# Reshaping a nanobody against an Acetobacter DUF4422 protein

The target is a DUF4422 domain-containing protein from Acetobacter, possibly one domain of it: MSLKIYVAGHKKFSPPFDATYVPIIGGMSGYEEKGEVTDFIGDDTGDNISHLNNIFCELTVQYWIWKNDHTSDYVGLNHYRRFFQKKENGTNLFYKYIEGVKVVCEGNEIAAGDDFDFSNVDMIVPVKHHAEPVLQQYARFHVLEDMFLISEQIKKIQPDYVSACDFYFNHCNYFHHTNMIVAKKELFDEYSSWLFSLLMPLAEDKFFVNYDKLQMRVMGFLSERLLSVWILKNRKNLAIEERSYVQIKEL

The starting binder is a nanobody (VHH): QVQLQESGGGLVQAGGSLRLSCATSTHLSSRYNVAWFRQAPGKEREFVAVLYWQVDITDYANSVKNRFTISRDNAKNTVYLQMNSLKPEDTAVYYCAAVSTRKYARDVESYDNWGQGTQVTVSS

This is the structural model for those sequences.
Amino acid sequence: MSLKIYVAGHKKFSPPFDATYVPIIGGMSGYEEKGEVTDFIGDDTGDNISHLNNIFCELTVQYWIWKNDHTSDYVGLNHYRRFFQKKENGTNLFYKYIEGVKVVCEGNEIAAGDDFDFSNVDMIVPVKHHAEPVLQQYARFHVLEDMFLISEQIKKIQPDYVSACDFYFNHCNYFHHTNMIVAKKELFDEYSSWLFSLLMPLAEDKFFVNYDKLQMRVMGFLSERLLSVWILKNRKNLAIEERSYVQIKEL
Amino acid sequence: QVQLQESGGGLVQAGGSLRLSCATSTHLSSRYNVAWFRQAPGKEREFVAVLYWQVDITDYANSVKNRFTISRDNAKNTVYLQMNSLKPEDTAVYYCAAVSTRKYARDVESYDNWGQGTQVTVSS
Repeated sequence: MSLKIYVAGHKKFSPPFDATYVPIIGGMSGYEEKGEVTDFIGDDTGDNISHLNNIFCELTVQYWIWKNDHTSDYVGLNHYRRFFQKKENGTNLFYKYIEGVKVVCEGNEIAAGDDFDFSNVDMIVPVKHHAEPVLQQYARFHVLEDMFLISEQIKKIQPDYVSACDFYFNHCNYFHHTNMIVAKKELFDEYSSWLFSLLMPLAEDKFFVNYDKLQMRVMGFLSERLLSVWILKNRKNLAIEERSYVQIKEL
Repeated sequence: QVQLQESGGGLVQAGGSLRLSCATSTHLSSRYNVAWFRQAPGKEREFVAVLYWQVDITDYANSVKNRFTISRDNAKNTVYLQMNSLKPEDTAVYYCAAVSTRKYARDVESYDNWGQGTQVTVSS
């Protein structure tokens, strides 16, 4: 029973002190000298999309896990500043700064490998982030038309998801923030296959070529909403746990 | 090319109301959304509100939420900003602007099409 939680970063960082957490550099193929970023492994081996990190963000690590981890029973994807909490602890978060890095320091620690119990759980995702209605929330931070483009992509490529997408867009006021997942490997692959079936052709359309640097991360933004759509469609057939997480502030 | 003309500015006492109008070119298409920005003396232009023309979606800066309302009259090709419960801090030149649906609407740098502005002064 092996579990690997890949921690996606773009620079040197200190992963949780637990061997379950495997640091990996997203977008490694874009570095002229790979020693610049660390001794960590990169997402630039095997079947990969490392060269697309500027638009896919941590999803290039998700793609790499899907295509290249053939030995783990369970896998996860985290960002280097976001980690699931132990299930038994409360949500009260206390932060400490160590050398200018905000670190979670409460008795409600970052989950260790053995805090992930899949005996009655298929997938672990973040608790819902409740906000404005979905399209209104997206418009506040991003280019609203992105959501209409992905809706059309669903109609074309994943038509069984149209009803879930329409319901999500018109009736929901949340999303599963951060692109964090821990799941049985088969299920992680199933979700990844679905997600990239939508996002890869959309990326080839290059609708984002005139976006600014932040908005060019559009595939990562869309993925956070697409996870919610996927859950709505599949929740009757899956045991999905929503778990609290902590965020370490950037320097 | 979208042309924009603001009107309805003026002097009003704190707690009062004012409605700004933005006459747009007759053919605002599905390619543009319309926003209001404002600029106080010595400050940068800041986002106030946006209307997403083809959908029933509006968005507001936190400083004006629940006091200001953006709306439209399609028959008149006019966008309105209803400003209630005005404060001295609302004193500024108010600009109407149009942005491509393919750009982030809260970023002033997204906007190529600006009106000339209308002064709003809120006295204490």

The site combines helical target residues, including Leu135, Gln136, Ala139, Arg140, Leu144, Glu145 and Phe148, with loop residues such as His142, Asn210 and Tyr211. The nanobody meets it with CDR2 and CDR3. Numbering runs sequentially along each chain, without an antibody scheme; here, positions up to 110 are the binder's and those from 135 onward are the target's.

All structures and binding effects below come from prediction, with no laboratory measurement. Each mutant is built on and compared with the reference, the best design so far.

## The loops around target Arg140

The mutant p.Arg102Phe/p.Arg106Tyr, in CDR3, ranks far lower than the starting design. Arg102 lies against target Glu145 and hydrogen-bonds to Tyr211; phenylalanine keeps the Glu145 contact and reaches Leu149, but loses the bond. Tyr106 removes a positive charge beside target Arg140, yet any relief seems insufficient.

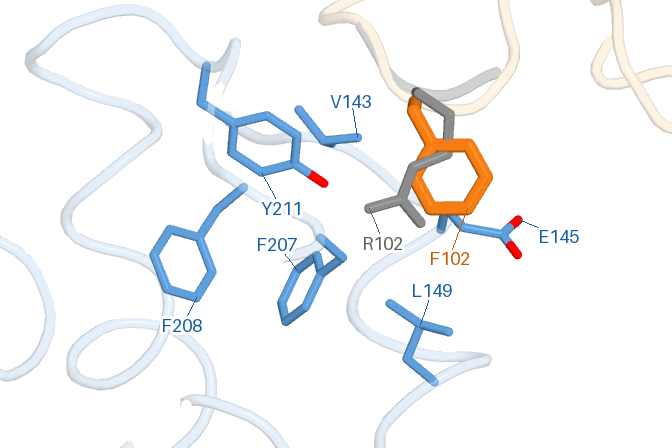
The p.Arg102Phe replacement near target Glu145, Leu149 and Tyr211, with the old side chain gray, the new one orange and target residues blue. The close-ups each come from a single predicted structure, whose polar contacts are dashed; the discussion ignores those that don't recur across predictions.

With p.Tyr52Trp/p.Asp59Ser/p.Thr101Ile/p.Arg106Ala, the design underperforms in silico. Trp52 still rests on target Ala139 and Leu144 but lacks tyrosine's hydrogen bond to the Ala139 backbone. Ser59 gives up the salt bridge to Arg140, and Ala106 loses contact. These losses may outweigh Ile101's closer fit against Glu145.

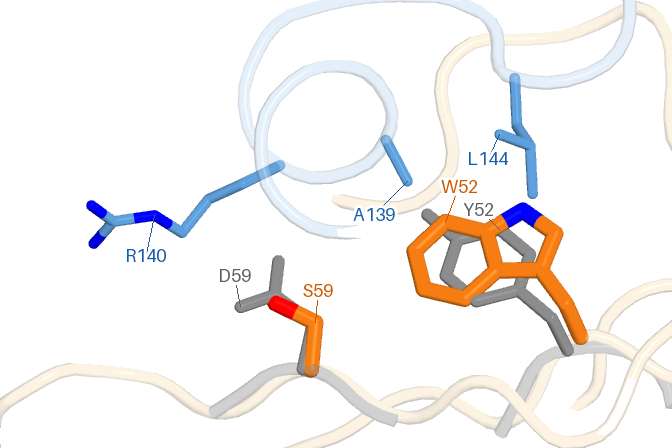
The p.Tyr52Trp/p.Asp59Ser replacements beside target Ala139, Arg140 and Leu144.

Binding is predicted to be much weaker for p.Tyr52Asn/p.Val55Ile/p.Thr58Tyr/p.Thr101Asn. It has no reliable placement on the target, so new contacts cannot be read. In the reference, Val55 touches target Phe148 and Thr58 makes a backbone hydrogen bond to Gln136. Shrinking Tyr52 while enlarging both could spoil CDR2's fit.

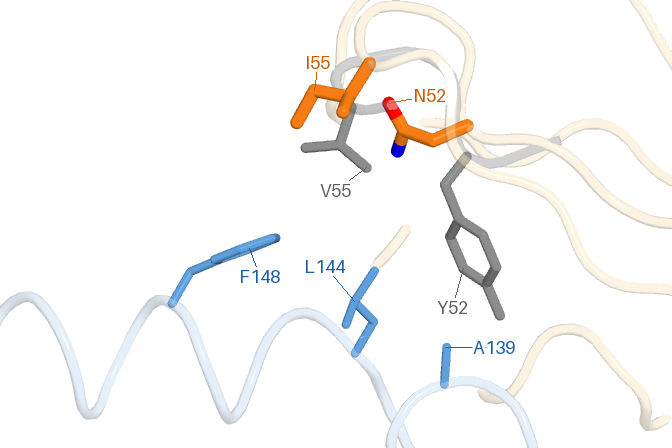
The p.Val55Ile/p.Tyr52Asn replacements, overlaid on the reference pose near target Ala139, Leu144 and Phe148.

Next, p.Tyr52Asp/p.Ile57Leu/p.Asp59Lys/p.Tyr104Met is far inferior by the score, and its docking is uncertain. It removes both tyrosine rings and reshapes Ile57, which lies on target Leu135 and Gln136. Lys59 also puts a positive charge where aspartate pairs with Arg140, a plausible source of repulsion.

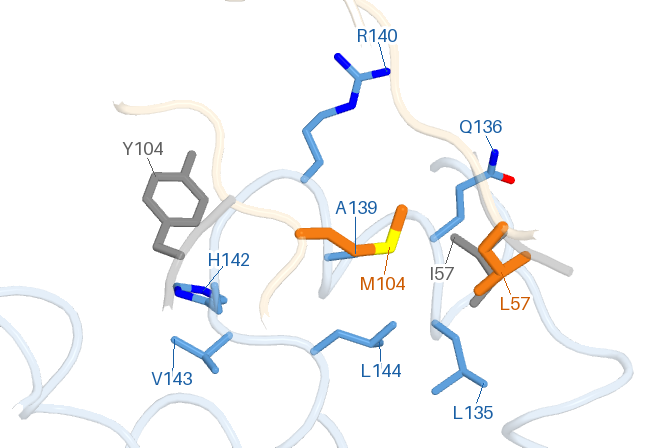
The p.Tyr104Met/p.Ile57Leu replacements, superimposed on the reference pose by target Leu135, Gln136, Arg140 and His142.

The mutant p.Tyr52Phe/p.Tyr104Phe ranks about level with the reference, which stays in place. Removing the hydroxyls costs the hydrogen bonds to the target's Ala139 and Arg140 backbones; the Thr58 bond and the Gln215 contact also go. Still, Phe52 covers Ala139 and Leu144, and Phe104 covers Arg140, Phe141 and His142. The rings appear to matter more than their hydroxyls.

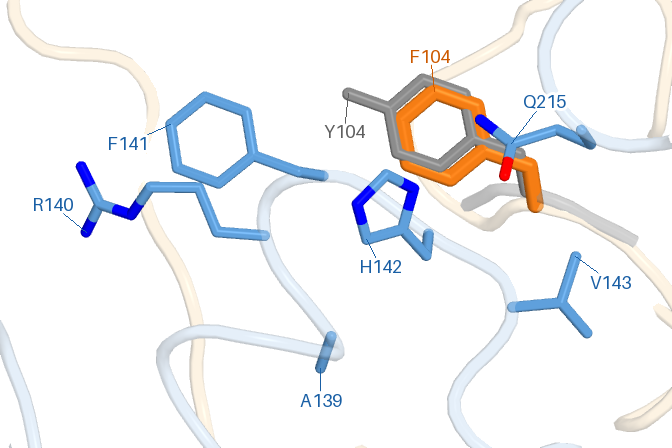
The p.Tyr104Phe replacement among target Arg140, Phe141, His142 and Gln215.

## CDR3 and the surface near target Glu145

For p.Arg102Gly/p.Tyr104Arg, predicted binding falls sharply and the arrangement of the complex is unresolved. Glycine has no side chain to offer target Glu145, while Arg104 would replace a ring with a positive charge beside Arg140.

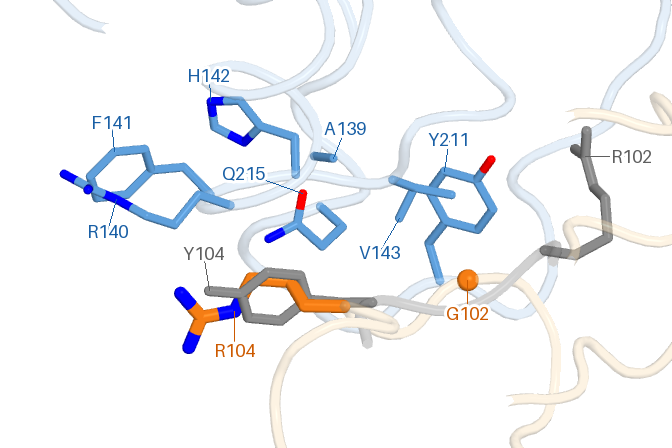
The p.Tyr104Arg/p.Arg102Gly replacements with target Arg140, His142 and Tyr211.

The combination p.Ile57Pro/p.Thr101Leu/p.Arg102Pro/p.Arg106Tyr underperforms heavily in silico, without a dependable pose. Proline restricts the backbone and cannot donate a hydrogen bond, so placing it in both loops may distort them as well as removing the Ile57 and Arg102 contacts.

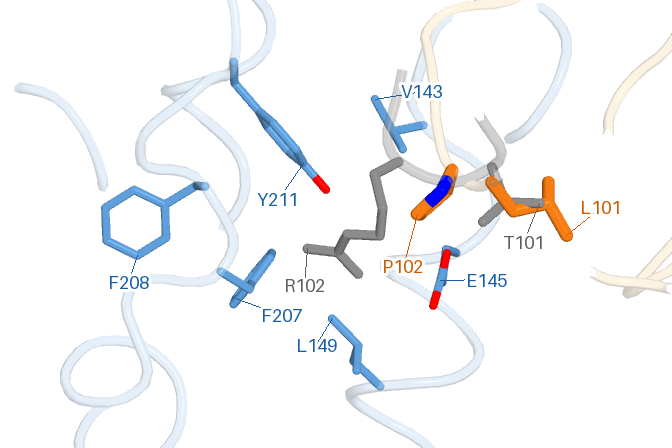
The p.Arg102Pro/p.Thr101Leu replacements, laid onto the reference pose near target Val143, Glu145 and Tyr211.

Much lower, too, ranks p.Thr101Ile/p.Tyr104Ile, whose placement is unclear. Thr101 only grazes target Val143 and Glu145, whereas Tyr104 sits centrally. The likelier problem is that branched isoleucine cannot reproduce the ring's broad, flat surface.

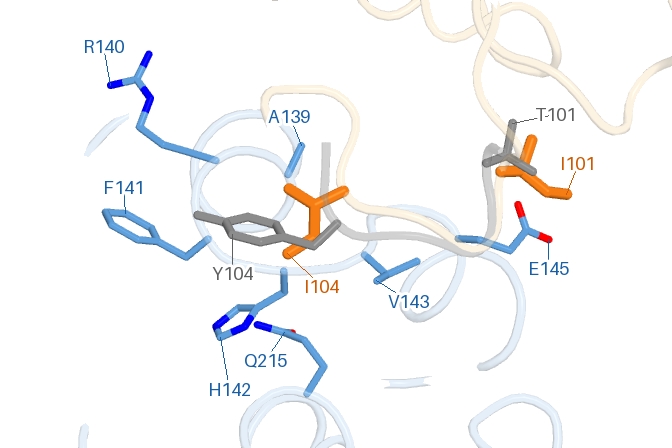
The p.Tyr104Ile/p.Thr101Ile replacements by target Arg140, Phe141, His142 and Glu145.

The pair p.Arg102Gly/p.Asp107Tyr is predicted to bind far more weakly and finds no convincing position. Replacing Asp107 removes a negative charge near target Asp212, which might seem helpful, but any benefit is apparently overwhelmed by losing Arg102 or adding a bulky ring.

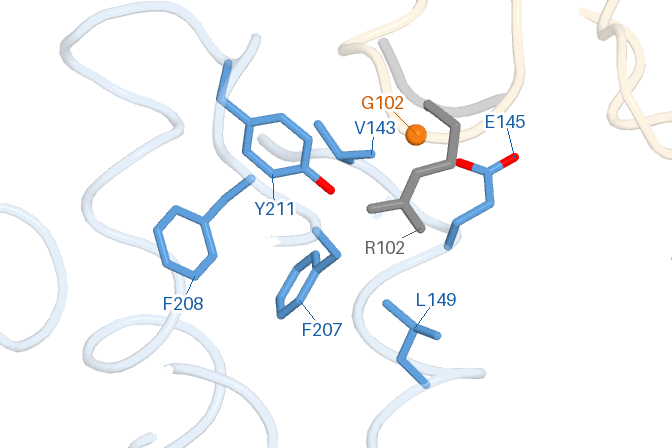
The p.Arg102Gly replacement near target Glu145, Phe207 and Tyr211.

The mutant p.Ser30Lys/p.Thr101Ile/p.Lys103Gln/p.Ser110Asn outperforms the reference in silico and takes its place. Ile101 settles against target Glu145. Where Lys103 only brushes Val143, the neutral amide of Gln103 suits a hydrogen bond to the Asn210 backbone. Position 30, in CDR1, and position 110 make no lasting contact before or after, and the Thr58 bond is lost. The new CDR3 contacts may explain the gain, though no replacement is tested alone.

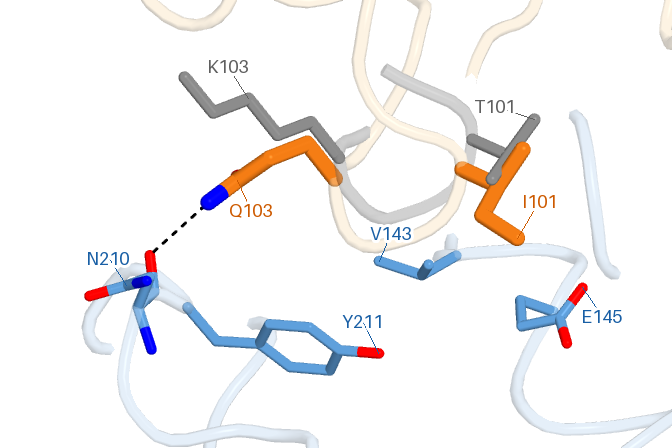
The p.Thr101Ile/p.Lys103Gln replacements with target Val143, Glu145, Asn210 and Tyr211.

## CDR2's nonpolar patch and the adjoining CDR3 contacts

Against this new reference, p.Tyr52Glu/p.Ile57Tyr/p.Arg102Ile/p.Arg106Trp is greatly inferior by the score, with no trustworthy pose. Glu52 would bring charge onto nonpolar target Ala139 and Leu144, and the larger residues at 57 and 106 could crowd the interface. Arg102, only lightly engaged in this reference, is also lost.

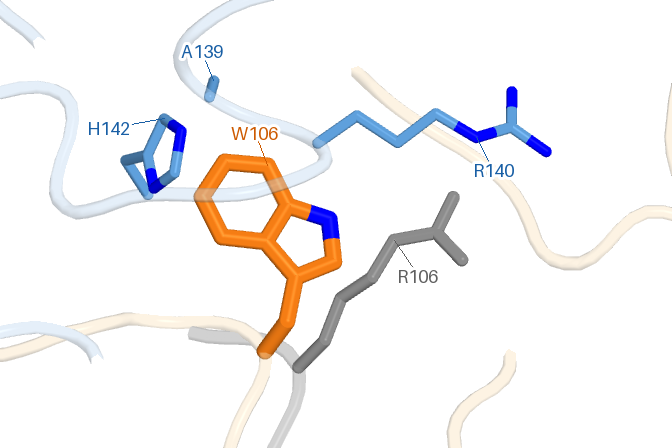
The p.Arg106Trp replacement, overlaid on the reference pose beside target Ala139, Arg140 and His142.

Tighter binding is predicted for p.Asp56Gly/p.Ile57Met, which becomes the reference. Ile57 now touches target Leu135 and Leu144; flexible methionine spans those and Gln136. The Tyr52 bond to Ala139 and the Thr58 bond to Gln136 return, while Asp59 keeps its salt bridge but no longer presses against Arg140. Position 56 makes no stable contact either way, so glycine may help by letting the loop relax, but the two effects cannot be separated.

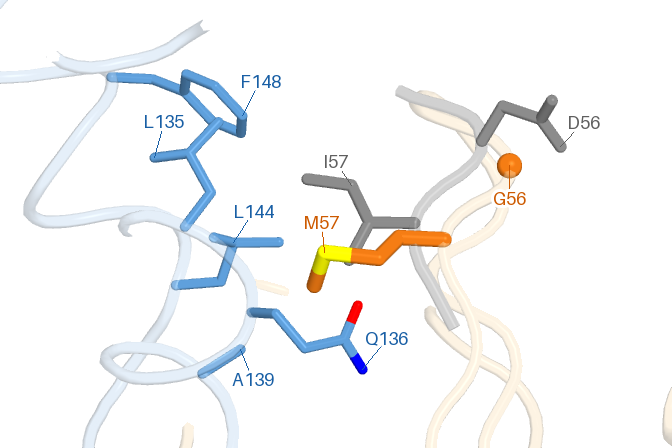
The p.Ile57Met/p.Asp56Gly replacements near target Leu135, Gln136 and Leu144.

The mutant p.Thr58Lys/p.Ile101Val/p.Arg102His/p.Tyr104Asn ranks far lower. Lys58 loses the bond to target Gln136, His102 merely skims Glu145, and Val101 stays peripheral. Asn104 hydrogen-bonds to the backbones of Ala139, Arg140 and His142, yet keeps close packing only with His142. Extra hydrogen bonds do not rescue this combination.

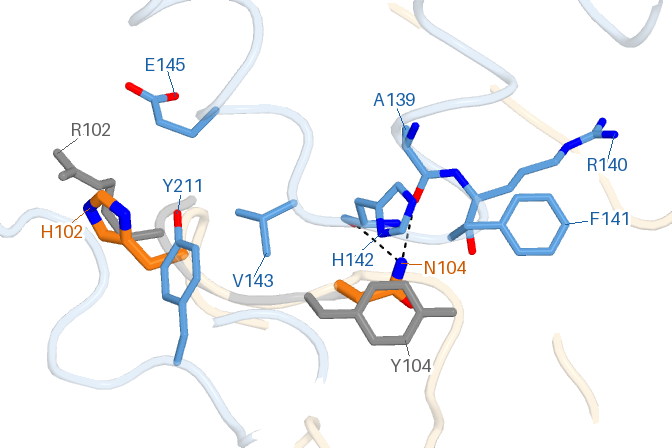
The p.Tyr104Asn/p.Arg102His replacements among target Ala139, Arg140, His142 and Glu145.

With p.Tyr52Met/p.Val55Leu/p.Thr58Ser/p.Arg102Val, the design badly underperforms in silico and its orientation is uncertain. The CDR2 replacements broadly preserve polarity but alter shape, and valine lacks arginine's reach and charge beside target Glu145. Either could contribute.

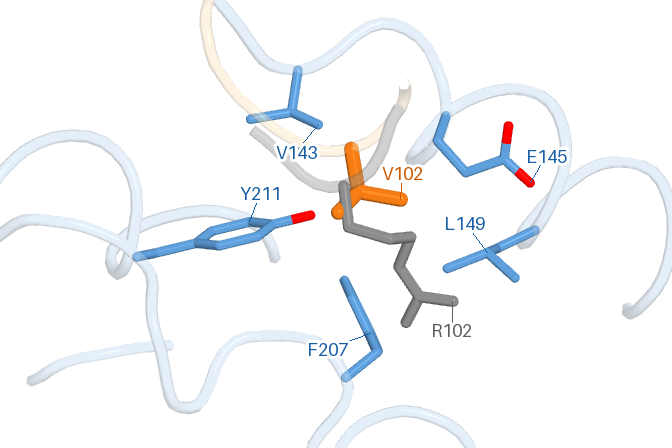
The p.Arg102Val replacement, superimposed on the reference pose near target Glu145, Leu149 and Tyr211.

A large drop in predicted binding accompanies p.Val55Pro/p.Ile101Val/p.Tyr104Ala/p.Arg106Ile. Pro55 leaves target Phe148, Ala104 retains only glancing contacts, and Tyr52 loses its hydrogen bond. Val101 meets Glu145, Ile106 stays on Arg140, and binder Gln54 gains contacts with Glu145 and Phe148. Even with the like-charge pairings at 106 and 107 gone, these seem poor compensation.

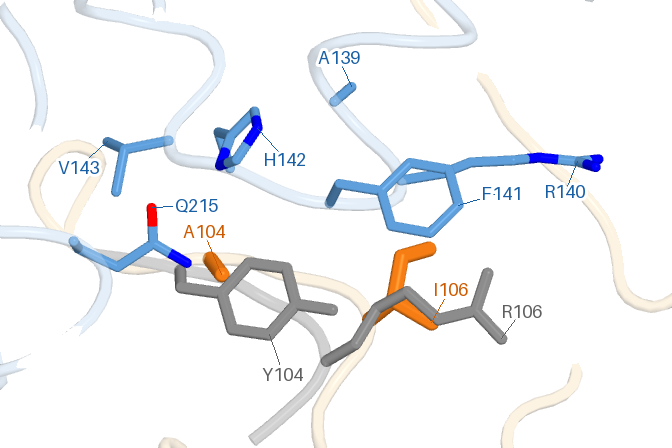
The p.Tyr104Ala/p.Arg106Ile replacements by target Arg140, Phe141, His142 and Gln215.

The mutant p.Tyr52Phe/p.Arg102Pro/p.Arg106Glu/p.Asp107Arg is far inferior by the score. On paper, its reversed charges complement target Arg140 and Asp212, but no credible complex emerges. Since Phe52 is tolerated in an earlier mutant, suspicion falls on the CDR3 replacements, particularly Pro102.

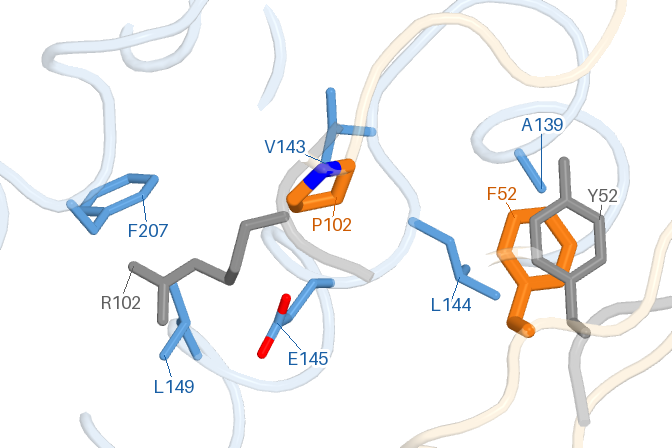
The p.Arg102Pro/p.Tyr52Phe replacements, laid onto the reference pose near target Ala139, Leu144 and Glu145.

## The interface as a whole

The best design carries p.Ser30Lys/p.Asp56Gly/p.Ile57Met/p.Thr101Ile/p.Lys103Gln/p.Ser110Asn. It ranks far higher than the start, and its interface is predicted with confidence.

Its sequence is: QVQLQESGGGLVQAGGSLRLSCATSTHLSKRYNVAWFRQAPGKEREFVAVLYWQVGMTDYANSVKNRFTISRDNAKNTVYLQMNSLKPEDTAVYYCAAVSIRQYARDVENYDNWGQGTQVTVSS

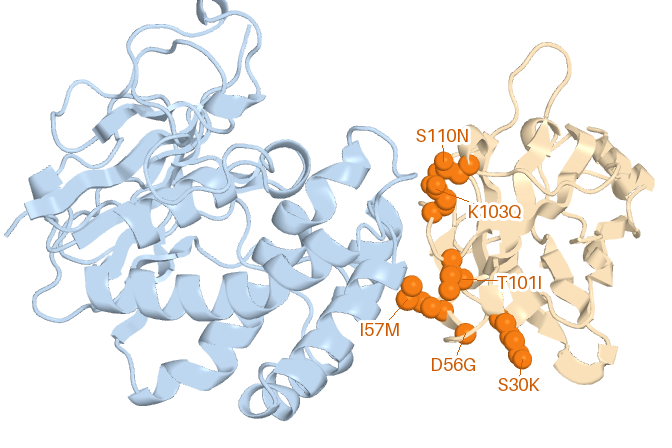
The final complex, with the target pale blue, the binder pale orange and side chains that differ from the start as orange spheres.

The predictions favor tyrosine or phenylalanine at binder positions 52 and 104, lying on target Ala139 and Leu144 and on Arg140 through His142, respectively. They favor keeping Arg102 beside Glu145: every mutant replacing it ranks far lower, although none changes it alone. The best design also retains compact Val55 on Phe148, Thr58's backbone bond to Gln136, and acidic Asp59 opposite Arg140.

The modelled gains come in groups around this core: flexible, nonpolar Met57 with Gly56, and a set including nonpolar Ile101 and the Gln103 amide. The predictions disfavor combinations that remove either aromatic ring, put proline into the contact loops or give up the Asp59 salt bridge. Removing the like charges at 106 and 107 never rescues a mutant that also disturbs the core.